Tuning a minibinder against an anti-sigma regulatory factor

The starting design is a 73-residue minibinder that lays a helix and a strand against an anti-sigma regulatory factor (Ser/Thr protein kinase) from Eubacterium cellulosolvens. All structures and binding outcomes here are computed, not measured.

Target: MNGNVTVELTIESKLENVELLTDWINTIMEGCSYPRKIQTKIDVVIDELFSNIVYYAYPDFVGKTTIRLEIPEDRSSLTMVFIDSGEEYNPLVFEDPDITLPADDRAIGGLGILVVKSLMDDIRYERKDNQNFLSLYKATT

Starting design: DAEIVERLILNLNKILPKFDGLTVKVTVTFPDDETKSPTITLDPDEITYVEVTKDDDGTYTLSAYDADGNEVN

A model of the two together, with the target as the first chain:
Amino acid sequence: MNGNVTVELTIESKLENVELLTDWINTIMEGCSYPRKIQTKIDVVIDELFSNIVYYAYPDFVGKTTIRLEIPEDRSSLTMVFIDSGEEYNPLVFEDPDITLPADDRAIGGLGILVVKSLMDDIRYERKDNQNFLSLYKATT
Amino acid sequence: DAEIVERLILNLNKILPKFDGLTVKVTVTFPDDETKSPTITLDPDEITYVEVTKDDDGTYTLSAYDADGNEVN
Repeated sequence: MNGNVTVELTIESKLENVELLTDWINTIMEGCSYPRKIQTKIDVVIDELFSNIVYYAYPDFVGKTTIRLEIPEDRSSLTMVFIDSGEEYNPLVFEDPDITLPADDRAIGGLGILVVKSLMDDIRYERKDNQNFLSLYKATT
Repeated sequence: DAEIVERLILNLNKILPKFDGLTVKVTVTFPDDETKSPTITLDPDEITYVEVTKDDDGTYTLSAYDADGNEVN
């Protein structure tokens, strides 16, 4: 349990909604006085992960994605959770470690999980209640 | 922390008009008292602004209002 404020946004899983999602998250983080360096990392993570959901969780139709922010009172960290009801897709196990190079797949959704792993302090995946939950943690110190 | 909830509400009011057709859910979670964890679902098509009020027992109430100042549930 954490003494956190939780805010959620639910939007259609469309690439054109990335900017709206990023604007929403940046507005919340700036209002909560998170360092710009952390905001920039979160922006990259959003771009990579939201694109993955659009391409892989909902390959044949426009679904919905919920993004949850968990903000502790002292703003010592941030937890961000991506929740979708699409096809089961655990990005943490579909890694191609030594063969897949980042150059050709740096478009939206390419090598996004490797970038996300480099930017976040912890990442966890869970499939429950026919939903994908991808939880990301970043300490702000 | 009352400051963080108030700042969240101010930020929601700034960007609420951009969320045409979207759903915003705000949950305030308290570490030791689940009865004080209010949740509100906002329809930006009907709602012009939101407010937070802290009562005497430390409970937060989230309220949403339309353009005429009428509360929207």

Residues belong to the binder unless marked as the target's. Along the first helix, Ile4 and Leu8 meet a hydrophobic patch including target Val5, Val7, Ile28 and Ile71, while Ile15 and the loop residue Phe19 reach target Trp24. The first strand pairs Thr23, Lys25, Thr27 and Thr29 with the backbone of target Thr10, Glu8, Thr6 and Asn4, respectively. Each mutant is built on the working design, the best so far.

1. Mutant p.Asn11Val; predicted binding is preserved. Valine gives up a hydrogen bond to the backbone of target Thr27 but rests against target Thr27 and Ile28, and the strand pairing appears to slip in register. Packing may offset the lost bond. The mutation is not kept.

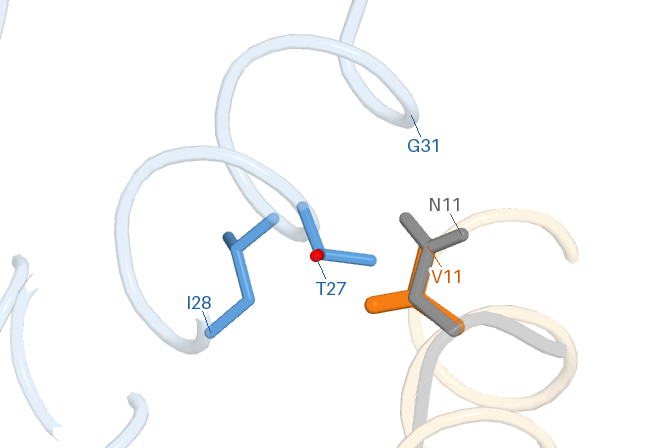
Mutation p.Asn11Val, with the old side chain gray, the new one orange, and target Thr27, Ile28 and Gly31 blue. Here and below, any dashes link polar atoms that lie close in one sampled model; the text counts only contacts that most of the models share.

2. As for p.Val5Met, the binder is predicted to bind worse. This helix position only grazes target Val5, and the mutant has no reliable pose. Methionine may be too long, though the contacts cannot establish that.

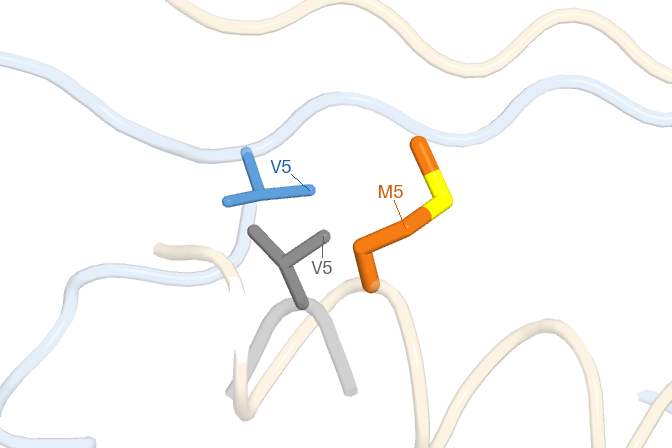
Mutation p.Val5Met beside target Val5.

3. The p.Thr29Asp variant shows reduced predicted binding. Thr29 pairs with the backbone of target Asn4, whereas the mutant cannot be placed with confidence. Aspartate's charge, together with its low strand propensity, may unsettle this pairing.

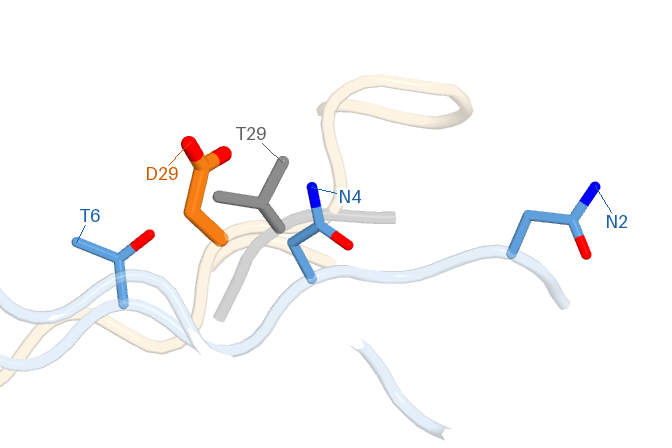
Mutation p.Thr29Asp near target Asn2, Asn4 and Thr6.

4. Judged against the working design, the p.Ile4Pro variant's modelled hold is neither firmer nor looser. Proline loses isoleucine's packing against target Val5, Cys32, Ile71 and Arg75, and the binder shifts. New contacts, including a salt bridge from Glu6 to target Arg75, may compensate. The starting design stays.

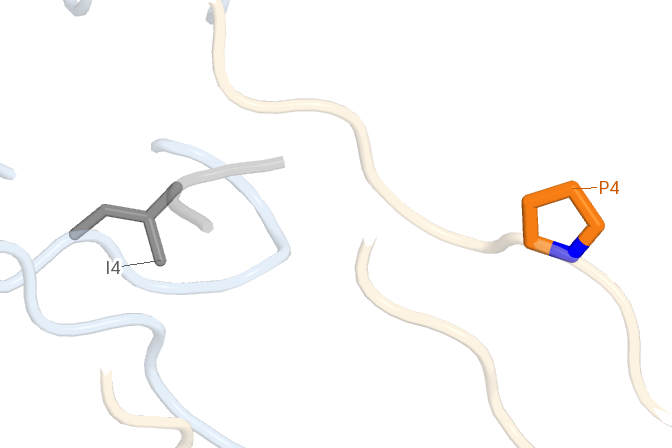
Mutation p.Ile4Pro, with the old binder laid onto the new pose.

5. Mutant p.Arg7Trp; predicted binding is diminished. From the helix, Arg7 touches target Gly31 and hydrogen-bonds to target Ser33. No dependable pose emerges with tryptophan, whose rigid ring may fit this edge poorly.

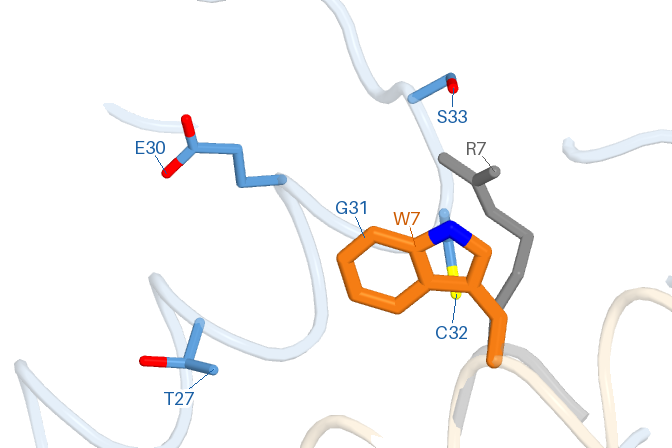
Mutation p.Arg7Trp near target Gly31, Cys32 and Ser33.

6. With p.Phe19Leu + p.Lys25Glu + p.Pro31Ala, the binder is expected to bind worse. The original residues contact target Trp24, Glu8 and Gly3, respectively, and the mutant's placement is uncertain. Glu25 could repel target Glu8, but its effect is not isolated.

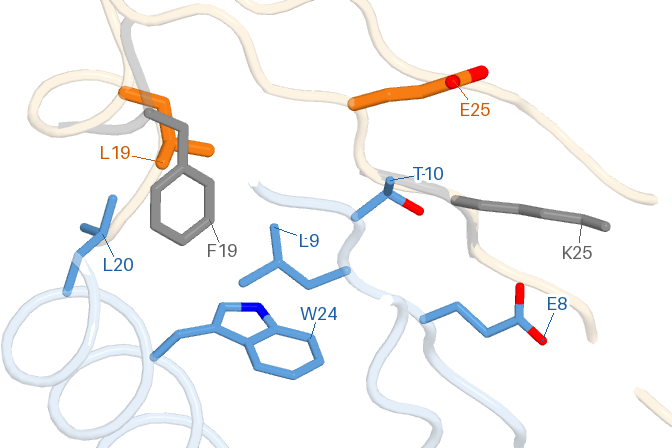
Mutations p.Lys25Glu + p.Phe19Leu laid onto the earlier pose, near target Glu8, Leu20 and Trp24.

7. The p.Asn11Ala + p.Phe19Leu + p.Thr29Asn variant shows greatly improved predicted binding and becomes the working design. Ala11, a good helix former, trades a hydrogen bond for packing on target Ile28 as well as Thr27. Leu19 keeps target Trp24 but loses target Leu9 and Leu20. Asn29 retains the strand pairing and adds hydrogen bonds to target Thr6 and the backbone of target Asn4. Its neutral amide plausibly suits this polar edge, but the gain belongs to the set.

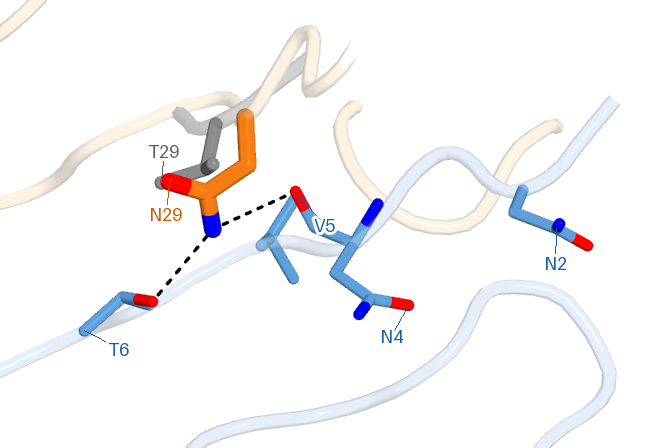
Mutation p.Thr29Asn beside target Asn4 and Thr6.

8. The modelled hold of p.Glu3Ser + p.Ile4Val + p.Val26Ile + p.Phe30Asn is firmer, and all four are carried forward. Val4 leaves target Cys32 but gains packing on target Asn4 and a backbone hydrogen bond to target Glu73. Ser3 newly brushes that glutamate, so removing a nearby negative charge may help. Ile26 still touches the target strand only lightly, and position 30 has no steady contact before or after.

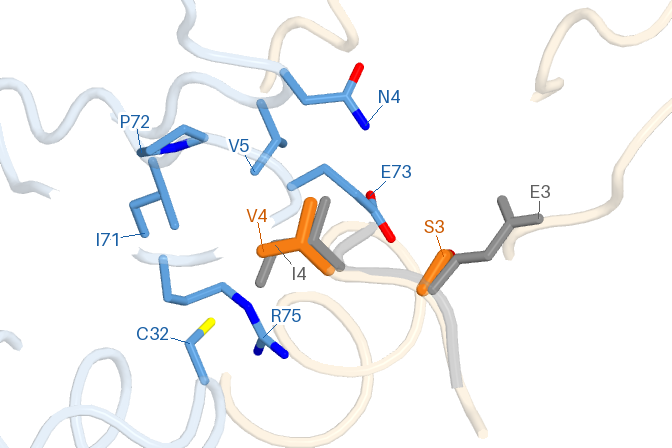
Mutations p.Ile4Val + p.Glu3Ser near target Val5, Ile71, Glu73 and Arg75.

9. Mutant p.Val24Arg; predicted binding is sharply diminished. On the strand, Val24 skims target Val7, Glu8 and Leu9, while arginine grazes only the glutamate. Ala11, Leu19 and Leu22 also lose packing, suggesting that a long, charged side chain disturbs the hydrophobic seam.

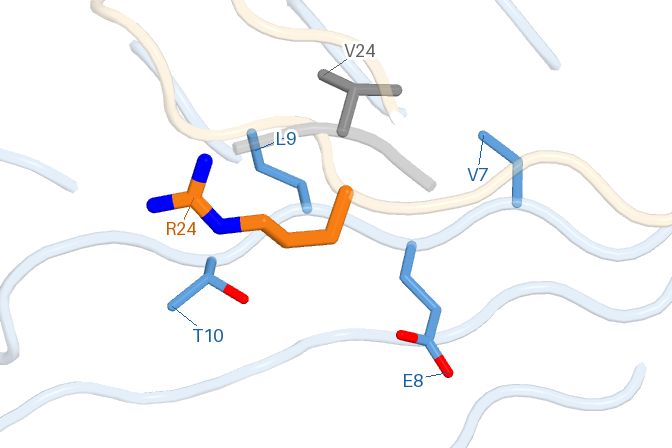
Mutation p.Val24Arg beside target Val7, Glu8 and Leu9.

10. As for p.Leu12Val + p.Val24Thr + p.Lys25Tyr, the binder is predicted to bind much worse. Leu12 and Val24 lightly touch hydrophobic target residues, and Lys25 lies against target Glu8. The mutant has no trustworthy pose. Shortening one nonpolar side chain and making another polar may weaken the support behind the interface.

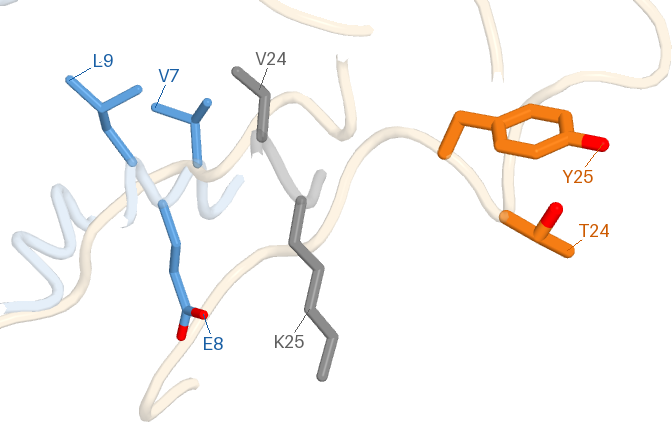
Mutations p.Lys25Tyr + p.Val24Thr laid onto the earlier pose, near target Val7, Glu8 and Leu9.

11. The p.Arg7Pro + p.Leu8Met + p.Leu19Val + p.Lys25Tyr variant shows greatly reduced predicted binding. Pro7 loses the hydrogen bond to target Ser33 and may distort the helix. Met8 swaps target Cys32 for Ile71, Val19 swaps target Trp24 for Leu20, and Tyr25 keeps only its backbone bond. Asn29 also unpairs from target Asn4, leaving several possible causes.

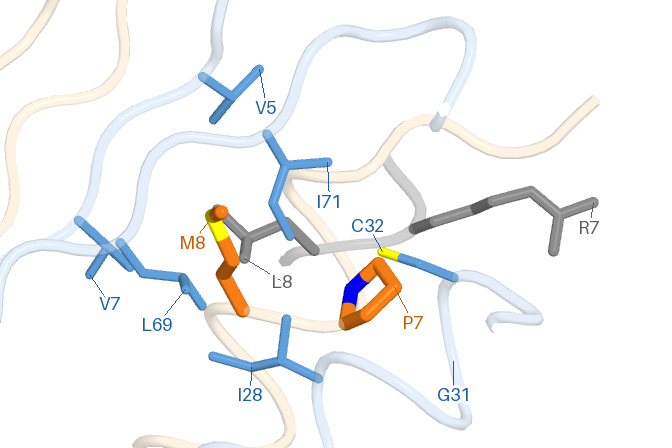
Mutations p.Leu8Met + p.Arg7Pro near target Ile28, Gly31, Cys32 and Ile71.

12. Compared with the working design, p.Lys25Val has about the same modelled hold and is not kept. Packing on target Glu8 disappears while the backbone hydrogen bond survives, suggesting that the pairing matters more here than lysine's charge.

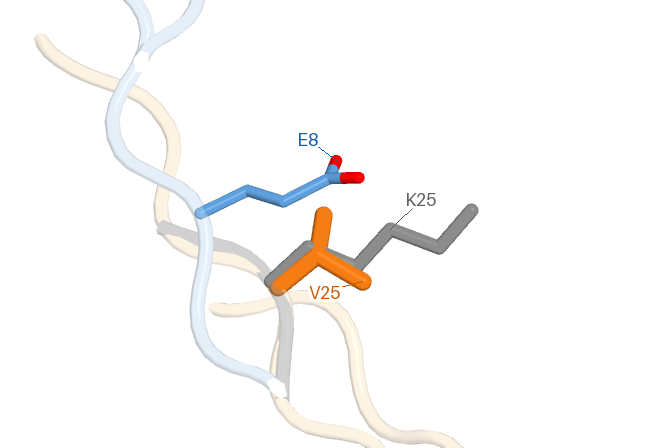
Mutation p.Lys25Val opposite target Glu8.

13. Mutant p.Leu19Phe; predicted binding is preserved. The restored ring reaches target Leu20 as well as Trp24, but Lys18 loses a salt bridge to target Asp23. Leu19 stays, although this reversal suggests it did not drive the gain in mutant 7.

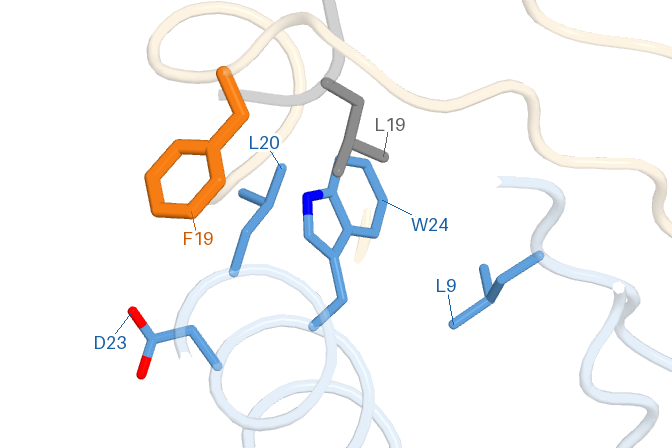
Mutation p.Leu19Phe near target Leu20, Asp23 and Trp24.

14. With p.Arg7Pro + p.Leu8Ala + p.Ala11Ile, the binder is expected to bind far worse. Leu8 covers target Val5, Val7, Ile28 and Cys32, but alanine reaches only the first. Pro7 again loses the bond to target Ser33. Ile11 adds contact with target Gly31, apparently too little to rescue a hollowed and possibly distorted helix face.

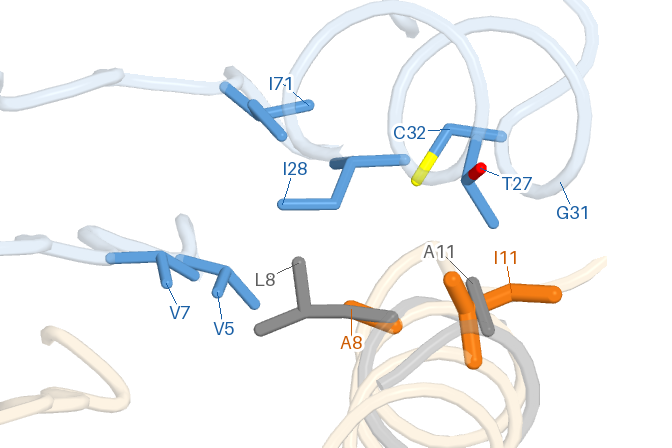
Mutations p.Leu8Ala + p.Ala11Ile near target Val5, Thr27, Ile28 and Gly31.

15. The p.Leu8Met + p.Leu19Ile + p.Asn29Ser variant shows much weaker predicted binding. Met8 and Ile19 keep their predecessors' partners, while Ser29 stays paired but loses the hydrogen bond to target Thr6. These modest contact changes do not fully explain so large a drop.

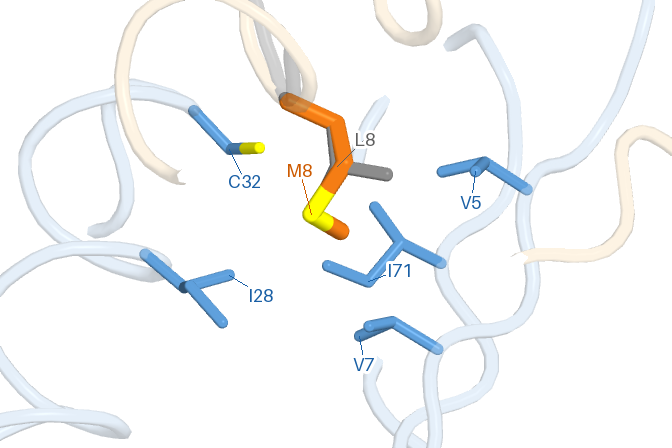
Mutation p.Leu8Met among target Val5, Val7, Ile28 and Cys32.

16. The modelled hold of p.Leu8Lys + p.Leu12Ala + p.Ile26Glu is far looser than the working design's. No reliable pose remains. Leu8 and, more lightly, Ile26 touch target Val5 and Val7, where burying charges would probably be costly. Ala12 also removes bulk near target Trp24 and Ile28.

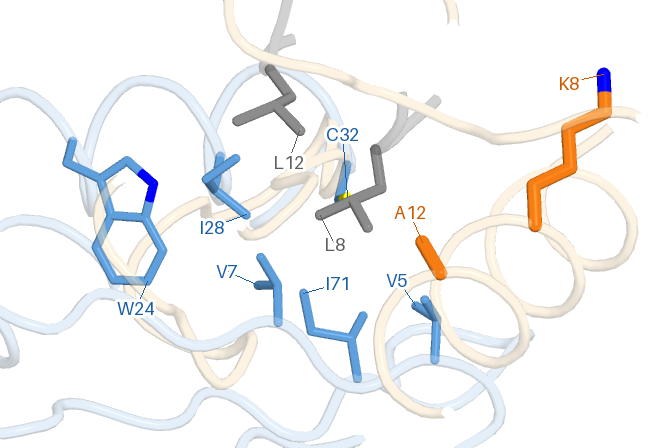
Mutations p.Leu8Lys + p.Leu12Ala laid onto the earlier pose, near target Val5, Val7, Trp24 and Ile28.

17. Mutant p.Ser3Thr + p.Leu10Glu + p.Val24Leu + p.Leu62Ile; predicted binding is preserved, and the set is not kept. Thr3 still brushes target Glu73, and positions 10 and 62 remain without steady contacts. Leu24 now reaches target Trp24, suggesting room for a slightly larger nonpolar residue.

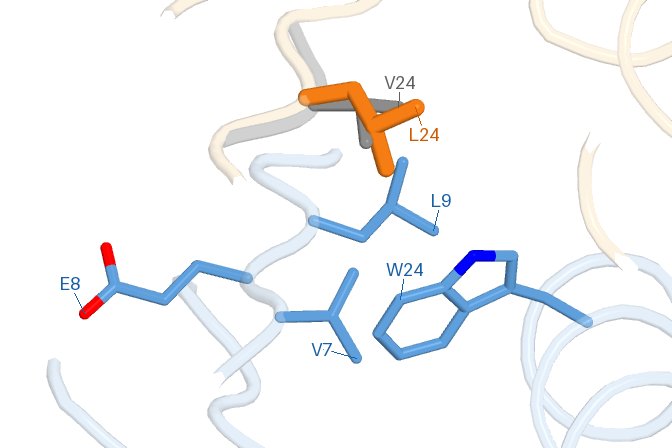
Mutation p.Val24Leu near target Val7, Leu9 and Trp24.

18. As for p.Leu8Ala + p.Ala11Asp + p.Ile15Leu, the binder is predicted to bind much worse. Ala8 again retains only target Val5, Asp11 brings a charge against target Thr27 and Ile28, and Leu15 exchanges target Asp23 for Ile28. Lost packing and a poorly solvated carboxylate are both plausible causes.

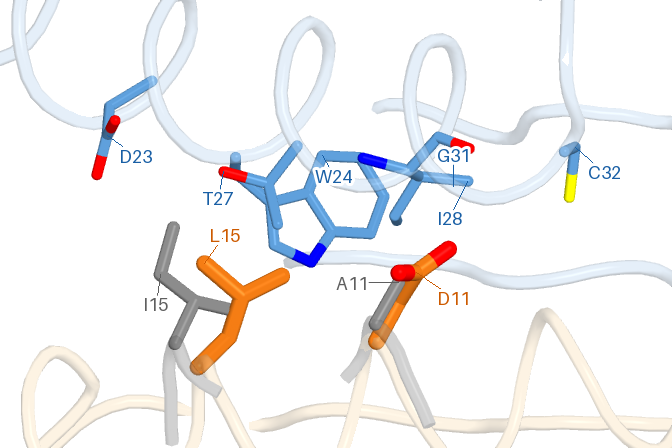
Mutations p.Ile15Leu + p.Ala11Asp near target Asp23, Trp24, Thr27 and Ile28.

19. The p.Leu22Ala variant shows improved predicted binding and is kept. In the loop, Leu22 presses on target Leu9 and Ile11, which alanine merely skims. Asn29 gains a hydrogen bond to target Asn4, while Lys18 loses its salt bridge to target Asp23. Less bulk may let the strand settle, but the contacts offer no clear explanation.

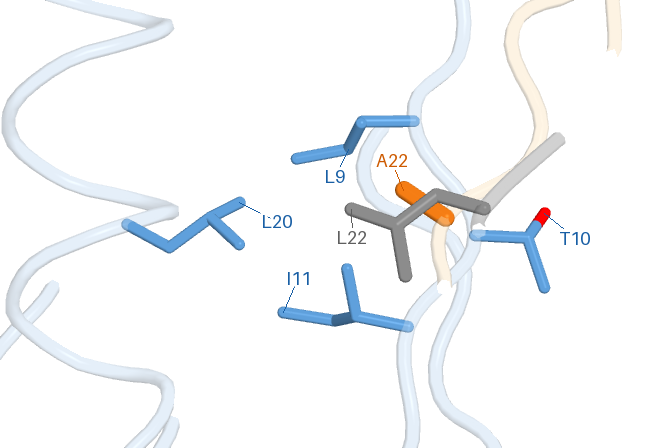
Mutation p.Leu22Ala beside target Leu9, Thr10 and Ile11.

The best design overall is mutant 19, which has a confidently modelled interface and is predicted to bind far better than the start. It carries p.Glu3Ser + p.Ile4Val + p.Asn11Ala + p.Phe19Leu + p.Leu22Ala + p.Val26Ile + p.Thr29Asn + p.Phe30Asn.

Final design: DASVVERLILALNKILPKLDGATVKITVNNPDDETKSPTITLDPDEITYVEVTKDDDGTYTLSAYDADGNEVN

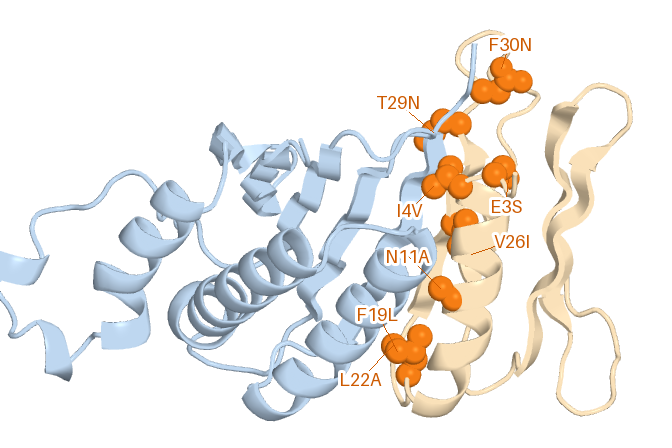
The final complex, with the target pale blue, the binder pale orange and side chains that differ from the start as orange spheres.

For this target, the predictions favor a paired strand beside a hydrophobic helix face. Binder positions 23, 25, 27 and 29 supply the backbone pairing. Lysine or valine serves at 25, and asparagine at 29 adds hydrogen bonds to target Asn4 and Thr6. On the helix, Val4, Leu8, Ala11 and Ile15 cover the nonpolar surface, with Arg7 bonding to target Ser33. Every mutant replacing Leu8 fares far worse, though each carries other mutations too. The loop takes leucine or phenylalanine at 19 against target Trp24, and does better with alanine than leucine at 22.

The predictions disfavor methionine at 5, tryptophan at 7, aspartate at 29 and especially arginine at 24, where valine or leucine fits. On the less direct evidence of combined mutations, they also argue against proline at 7, smaller residues at 8 or 12, and charges at 8, 11 or 26.